Biochemist: A tryptophan sits beside an aspartate at this site on the immunity protein Imm1 from Amycolatopsis. The target sequence is: MLNAELFIDAAHEHRLRLLAERVVEQLRVAGFAVPATATEAGGVEVEVKKMRYAPGVFLHWYVHPSWIRQVVGHTIAGESDHPDTLRFGAVEAAMEEALVKVVQALGFTAHHHEYPDWSGWEVRDPAEEQETP

The starting minibinder, 91 residues long, is: SDKVTVVALFKDGSVKVERVEREKALERIKELFREHPGAHAFIKLYSSGRPKFVNLSEAFVDAVDRGDDGLEEAAAAAGVPLVVLNILRSR

Co-folded model of the target and the binder:
Amino acid sequence: MLNAELFIDAAHEHRLRLLAERVVEQLRVAGFAVPATATEAGGVEVEVKKMRYAPGVFLHWYVHPSWIRQVVGHTIAGESDHPDTLRFGAVEAAMEEALVKVVQALGFTAHHHEYPDWSGWEVRDPAEEQETP
Amino acid sequence: SDKVTVVALFKDGSVKVERVEREKALERIKELFREHPGAHAFIKLYSSGRPKFVNLSEAFVDAVDRGDDGLEEAAAAAGVPLVVLNILRSR
């Protein structure tokens, strides 16, 4: 199928999933919440992206949905500069920075990516730094 | 990215946050409106530590689904960034 041209091969995907498992384990030992569904519980998501143009293990931080309710309420009201929304953004930025610093301290490397709809951090294991296809 | 973050605010004040495949975002948002009258729907964008929740009216979503002319102009008038319009059209 043409989708095989869009995704990395199975061996590469497997290596990323093993890396993701190690990252999750070490973040939990370091005291981060890494729940099954971070968008429901808040906390860290460690995502395996398998698209050939941007594959990797990526970090996401989610605040609990209860805070998101207030922020989207401000959006509906046209109050994009509301102090609560600005504080929400500042907390997300601080937690992302902390997450990156912790994975670096645990011996991984972190690499920033910028996309039109998202920016964030890829994690790699330097012990596996034989960059390949 | 191959997924986007969809947020729904329901009439009872509860919120649902979902990671949805990019090409399925339009259909998921249509489903949310169909199943939850009066809901508000958003796509969350994240740029440089400043998250943005882009509100999507049911009328706008329906217009995208129909393939109406002038969607770029309609998006601009509704405060919908082009990147979000392109996500909705990416099926």

Structural biologist: All structures and outcomes here are computed, with nothing measured experimentally. The target offers a nonpolar helical patch, including Ile68, Val71, Val72 and Phe88, and acidic residues such as Glu47, Glu96 and Asp117, the neighbour of Trp118. Each variant alters the binder, building on the best design so far.

Biochemist: What does D2H do?

Structural biologist: It ranks better and is kept. The binder's loop loses an aspartate close to the target's Glu47, and the histidine rests against target Tyr115 and Trp118. Reduced repulsion and aromatic packing may both help.

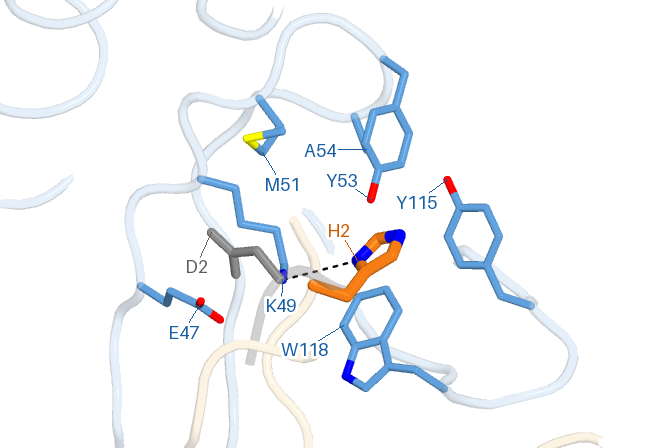
D2H near target Glu47, Tyr115 and Trp118, with the old side chain gray, the new one orange and target residues blue. Dashes in these pictures mark polar contacts in a single prediction; the text follows the consensus of the predictions, so the two can differ.

Biochemist: And K3H, R19Q, P51K and V83K together?

Structural biologist: That variant ranks worse and is dropped. Binder His3 hydrogen-bonds to target Glu47, Gln19 retains the contact with target Tyr62, and Lys51 trades packing around target Phe88 for salt bridges to Glu92 and Glu96. Binder Lys83 hydrogen-bonds to the target's Pro116 backbone but loses valine's packing there. No single substitution can be blamed.

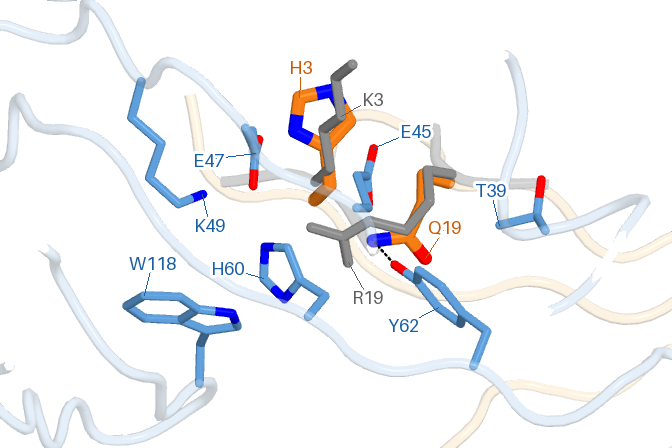
R19Q and K3H with target Glu45, Glu47 and Tyr62.

Biochemist: What about S14L, R22M, S47K and N55S?

Structural biologist: The predicted effect is negative, so none stays. Binder Lys47 pairs with target Glu114, but Met22, in the binder's first helix, gives up the salt bridge to target Asp117, a plausible cost. The other new side chains make no lasting target contact.

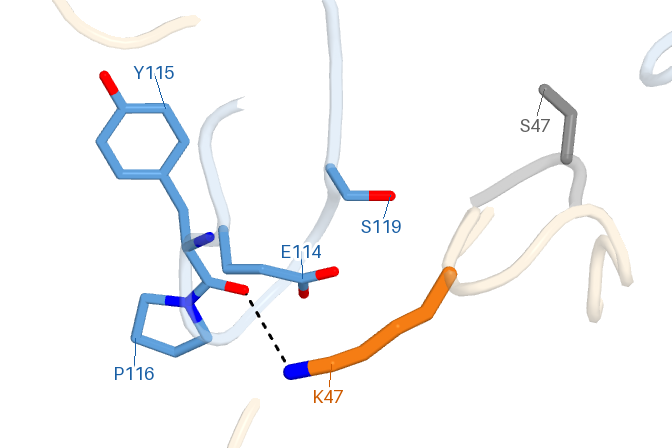
S47K near target Glu114, with the old binder laid onto the new pose.

Biochemist: How do K3S, V15I, Y46R and S47V fare?

Structural biologist: They outperform the best design so far in silico, and all carry forward. On the binder's second strand, the larger Ile15 reaches target Pro65 and Ile68 as well as Arg69. Binder Arg46 gains a salt bridge to target Glu96, Ser3 hydrogen-bonds to target Glu47, and Val47 loses serine's contact with target Glu92. Fuller packing and charge pairing may share the credit.

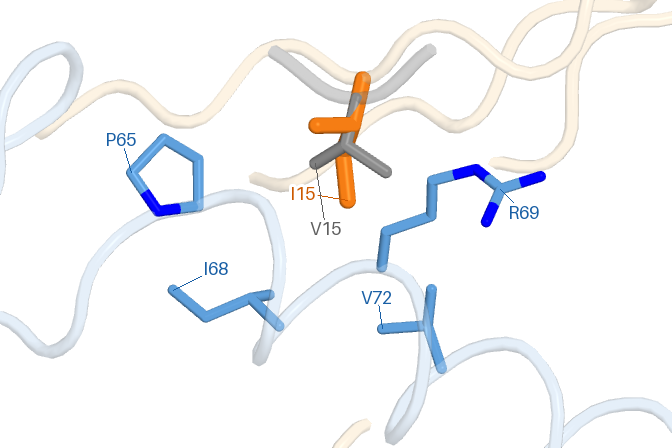
V15I with target Pro65, Ile68 and Arg69.

Biochemist: What happens with R22K?

Structural biologist: It is predicted to be tolerated, ranking about the same, and is not adopted. Lysine preserves the salt bridge to target Asp117, suggesting that either positive side chain serves.

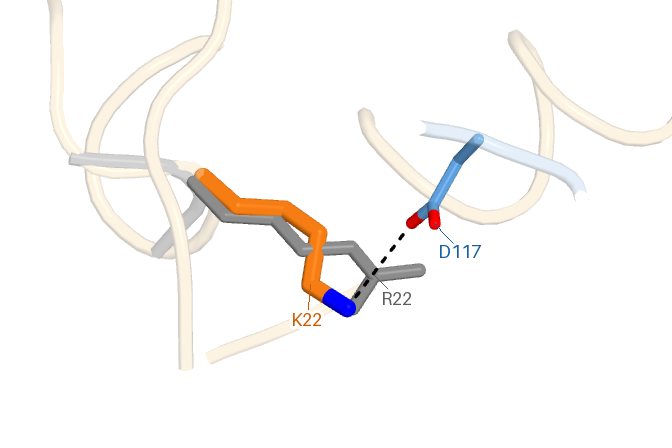
R22K beside target Asp117.

Biochemist: And H2N, L82E and V83P?

Structural biologist: The variant ranks about level, so nothing changes. Binder Asn2 loses the packing against target Trp118 and only grazes the surface. In the binder's fourth helix, Pro83 meets target Pro116 and Asp117 as valine does, while Glu82 has no steady partner.

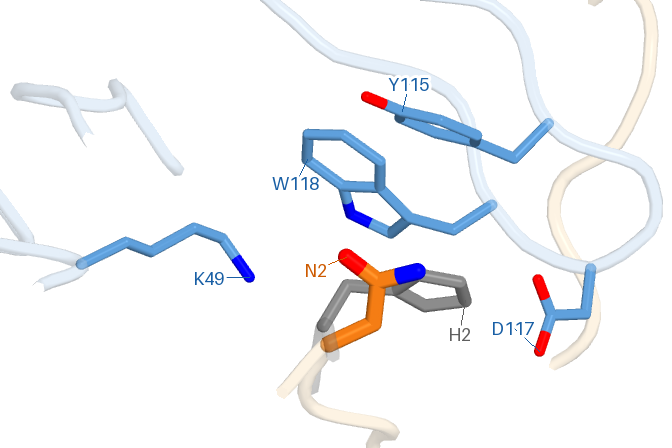
H2N near target Lys49, Tyr115 and Trp118.

Biochemist: What does S90A do?

Structural biologist: Its predicted effect is neutral, and serine stays. Neither side chain at this fourth-helix position consistently touches the target.

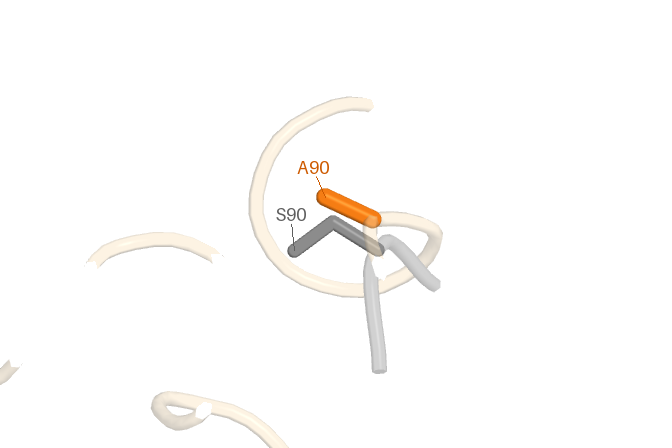
S90A, with no target residue close enough to draw.

Biochemist: How about A25L, P51R and R66N?

Structural biologist: They rank about the same and are left out. On the binder's fourth strand, Arg51 exchanges packing against target Phe88 and Gly89 for salt bridges to Glu92 and Glu96, perhaps an even trade. Binder positions 25 and 66 remain outside the interface.

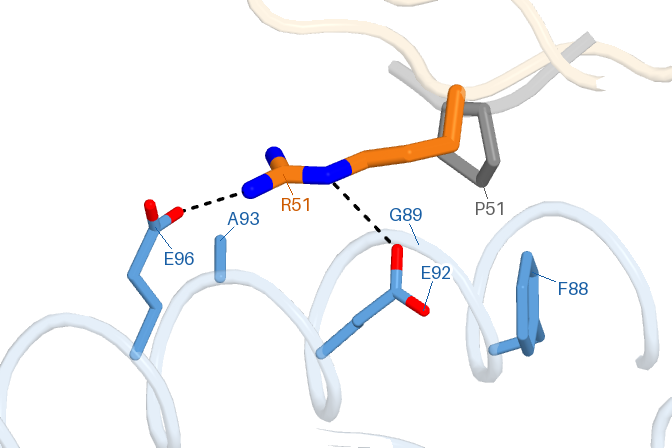
P51R with target Phe88, Glu92 and Glu96.

Biochemist: What of V7I, F42P, R46N and F53E?

Structural biologist: This variant scores far below the best design so far and is discarded. It cannot be placed reliably, so its contacts are unknown. Beforehand, binder Val7, Phe42 and Phe53 cover the nonpolar patch, and Arg46 pairs with target Glu96. Proline may disrupt the strand, and glutamate is probably costly to bury.

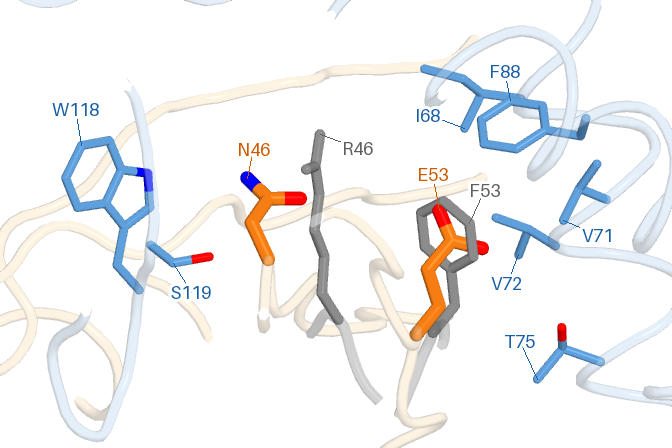
F53E and R46N with target Ile68, Val72, Phe88 and Ser119.

Biochemist: And R22K, P51K and V83P?

Structural biologist: Together they are predicted to be advantageous, and all are kept. Binder Lys51 leaves target Phe88 and Gly89 to pair with Glu96, while binder Lys22 and Pro83 stay against target Asp117. Elsewhere, binder Arg46 gains a backbone-to-backbone hydrogen bond with target Ser119, and Val47 meets target Asp117. Each substitution appears earlier without a gain, so the benefit seems to depend on context.

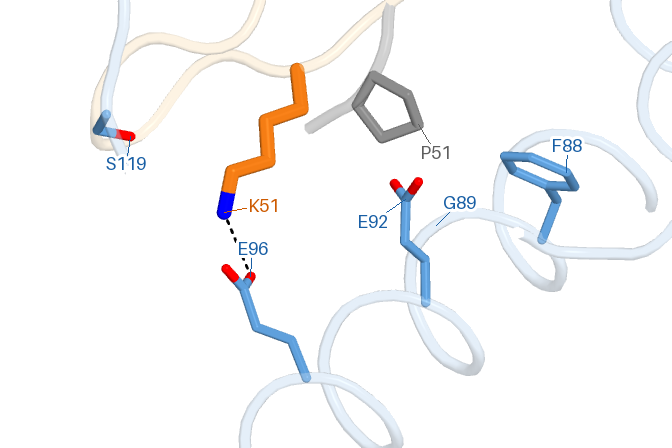
P51K with target Phe88, Glu92 and Glu96.

Biochemist: What if H2D, K22R and V47S restore those starting residues?

Structural biologist: The variant underperforms in silico and is set aside. Binder Asp2 contacts target Lys49 and Lys50 instead of Trp118, and Ser47 loses valine's packing against target Asp117. Binder Arg22 keeps its salt bridge, making the other two likelier causes.

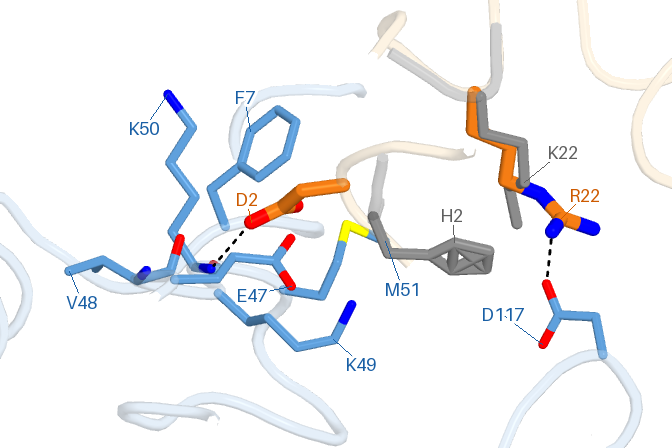
H2D and K22R near target Lys49, Lys50 and Asp117, with the old binder laid onto the new pose.

Biochemist: How do F42L, K44R and I87E compare?

Structural biologist: They are predicted to be tolerated, without a gain, and are not retained. On the binder's third strand, Leu42 still covers target Val72, Thr75 and Ile76, and Arg44 still pairs with target Glu92. Binder Glu87 packs more widely but brings negative charge near target Asp117, whose bridge to binder Lys22 disappears. These effects may cancel.

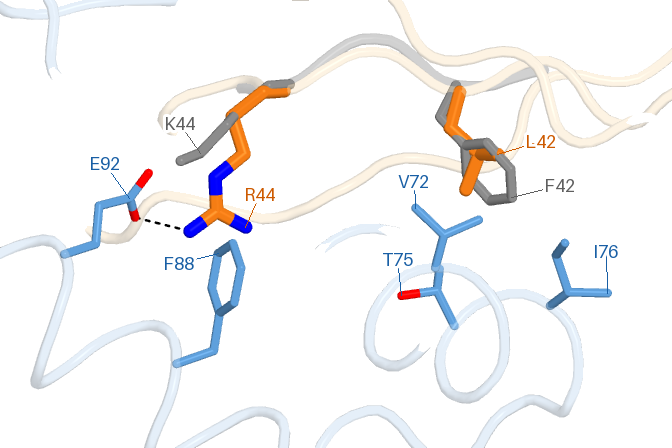
F42L and K44R with target Val72, Ile76, Phe88 and Glu92.

Biochemist: And L9I, F53Q and P83Y?

Structural biologist: They rank far worse and are dropped. No dependable complex emerges to explain why. Replacing binder Phe53, which nestles against target Ile68, Val71, Val72 and Phe88, with a polar amide is one suspect, though binder Leu9 and Pro83 also touch the target.

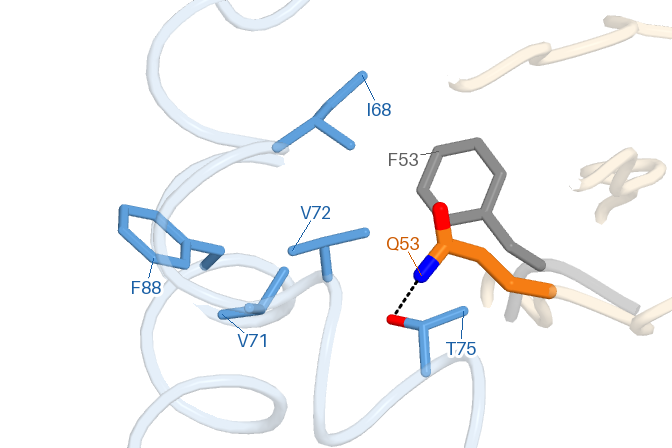
F53Q with target Ile68, Val71, Val72 and Phe88.

Biochemist: What about S3D, I15K and F53V?

Structural biologist: The predicted effect is strongly negative, so none is kept. The binder's placement is again uncertain. Its Val53 may be too small to replace the ring, while Lys15 could repel target Arg69 and Asp3 could repel target Glu47.

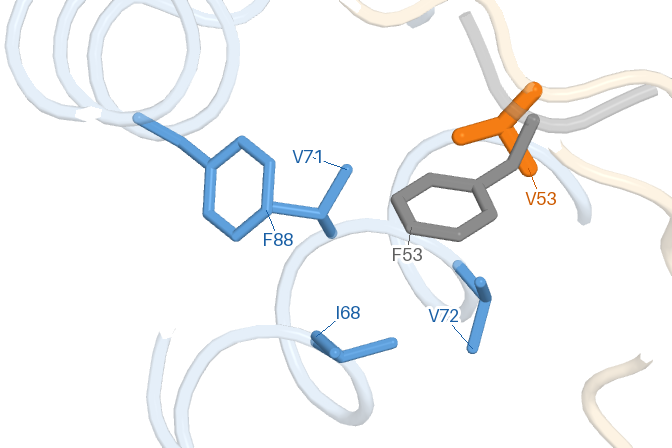
F53V near target Val71, Val72 and Phe88, with the variant laid onto the earlier design's pose.

Biochemist: And I15A, V47A and F53D?

Structural biologist: That variant underperforms badly in silico and is rejected. Binder Ala15 retains only target Ile68, and Asp53 only target Val72, although Ala47 still touches target Asp117. Lost nonpolar packing is the likely cost.

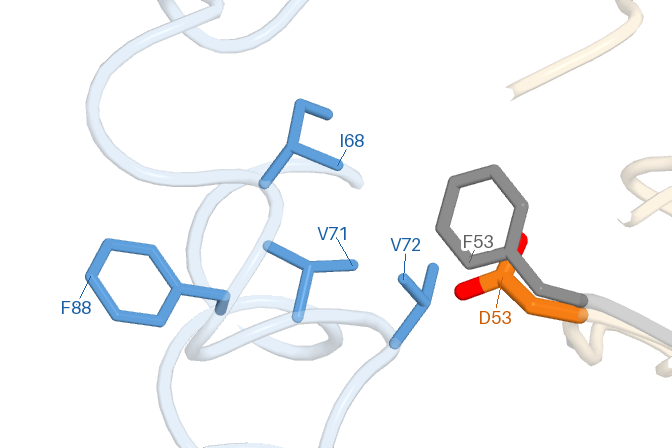
F53D with target Ile68, Val71, Val72 and Phe88.

Biochemist: What comes of R19E, F42Y, R46K and I87F?

Structural biologist: They score far below the best design so far, which stands. Reversing the charge at binder position 19 removes salt bridges to target Glu45 and Glu47, plausibly a major loss. Binder Lys46 turns to target Glu114, and target Glu96 loses its bridges to binder positions 46 and 51. The new aromatic side chains keep their predecessors' contacts.

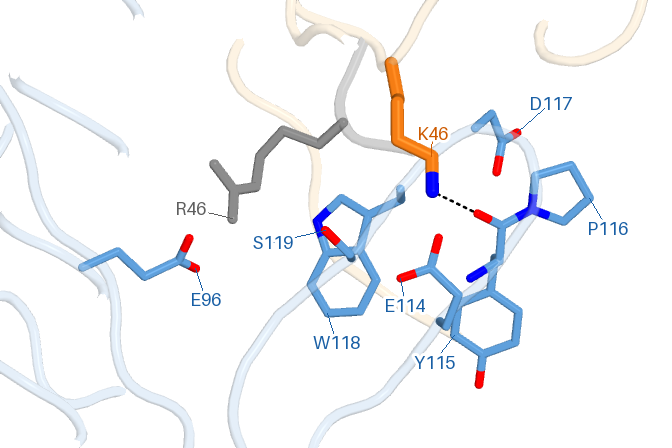
R46K with target Glu96, Glu114, Asp117 and Ser119.

Biochemist: What does V47I do?

Structural biologist: It ranks worse, so valine stays. Isoleucine loses the contact with target Asp117, and the neighbouring backbone bond between binder Arg46 and target Ser119 goes too. The extra bulk apparently fits poorly.

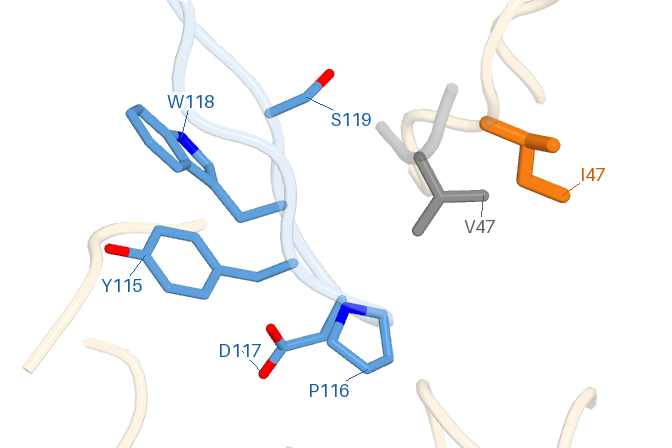
V47I near target Asp117, Trp118 and Ser119.

Biochemist: Which design is best overall?

Structural biologist: The one carrying D2H, K3S, V15I, R22K, Y46R, S47V, P51K and V83P. It ranks far better than the start, with a confidently predicted interface. Its sequence is: SHSVTVVALFKDGSIKVERVEKEKALERIKELFREHPGAHAFIKLRVSGRKKFVNLSEAFVDAVDRGDDGLEEAAAAAGVPLPVLNILRSR

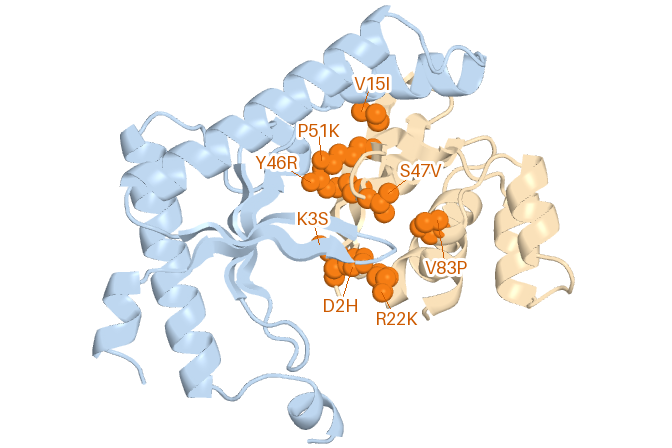
The final complex, with the target pale blue, the binder pale orange and side chains that differ from the start as orange spheres.

Biochemist: So what does this target want from a binder?

Structural biologist: The predictions favor nonpolar cover for its helical patch, from binder Phe53, Ile15 and Phe42, where leucine also seems acceptable. They favor positive side chains facing its acids: binder Arg19 at target Glu45 and Glu47, lysine or arginine at position 22 for target Asp117, Lys44 at target Glu92, and Arg46 and Lys51 at target Glu96. Binder His2 suits target Trp118, and Val47 fits against target Asp117.

They argue against aspartate at binder position 2 and isoleucine at 47. Avoid small or polar replacements for Phe53 and an acid at binder position 19 as well, remembering that this evidence comes from variants with several substitutions.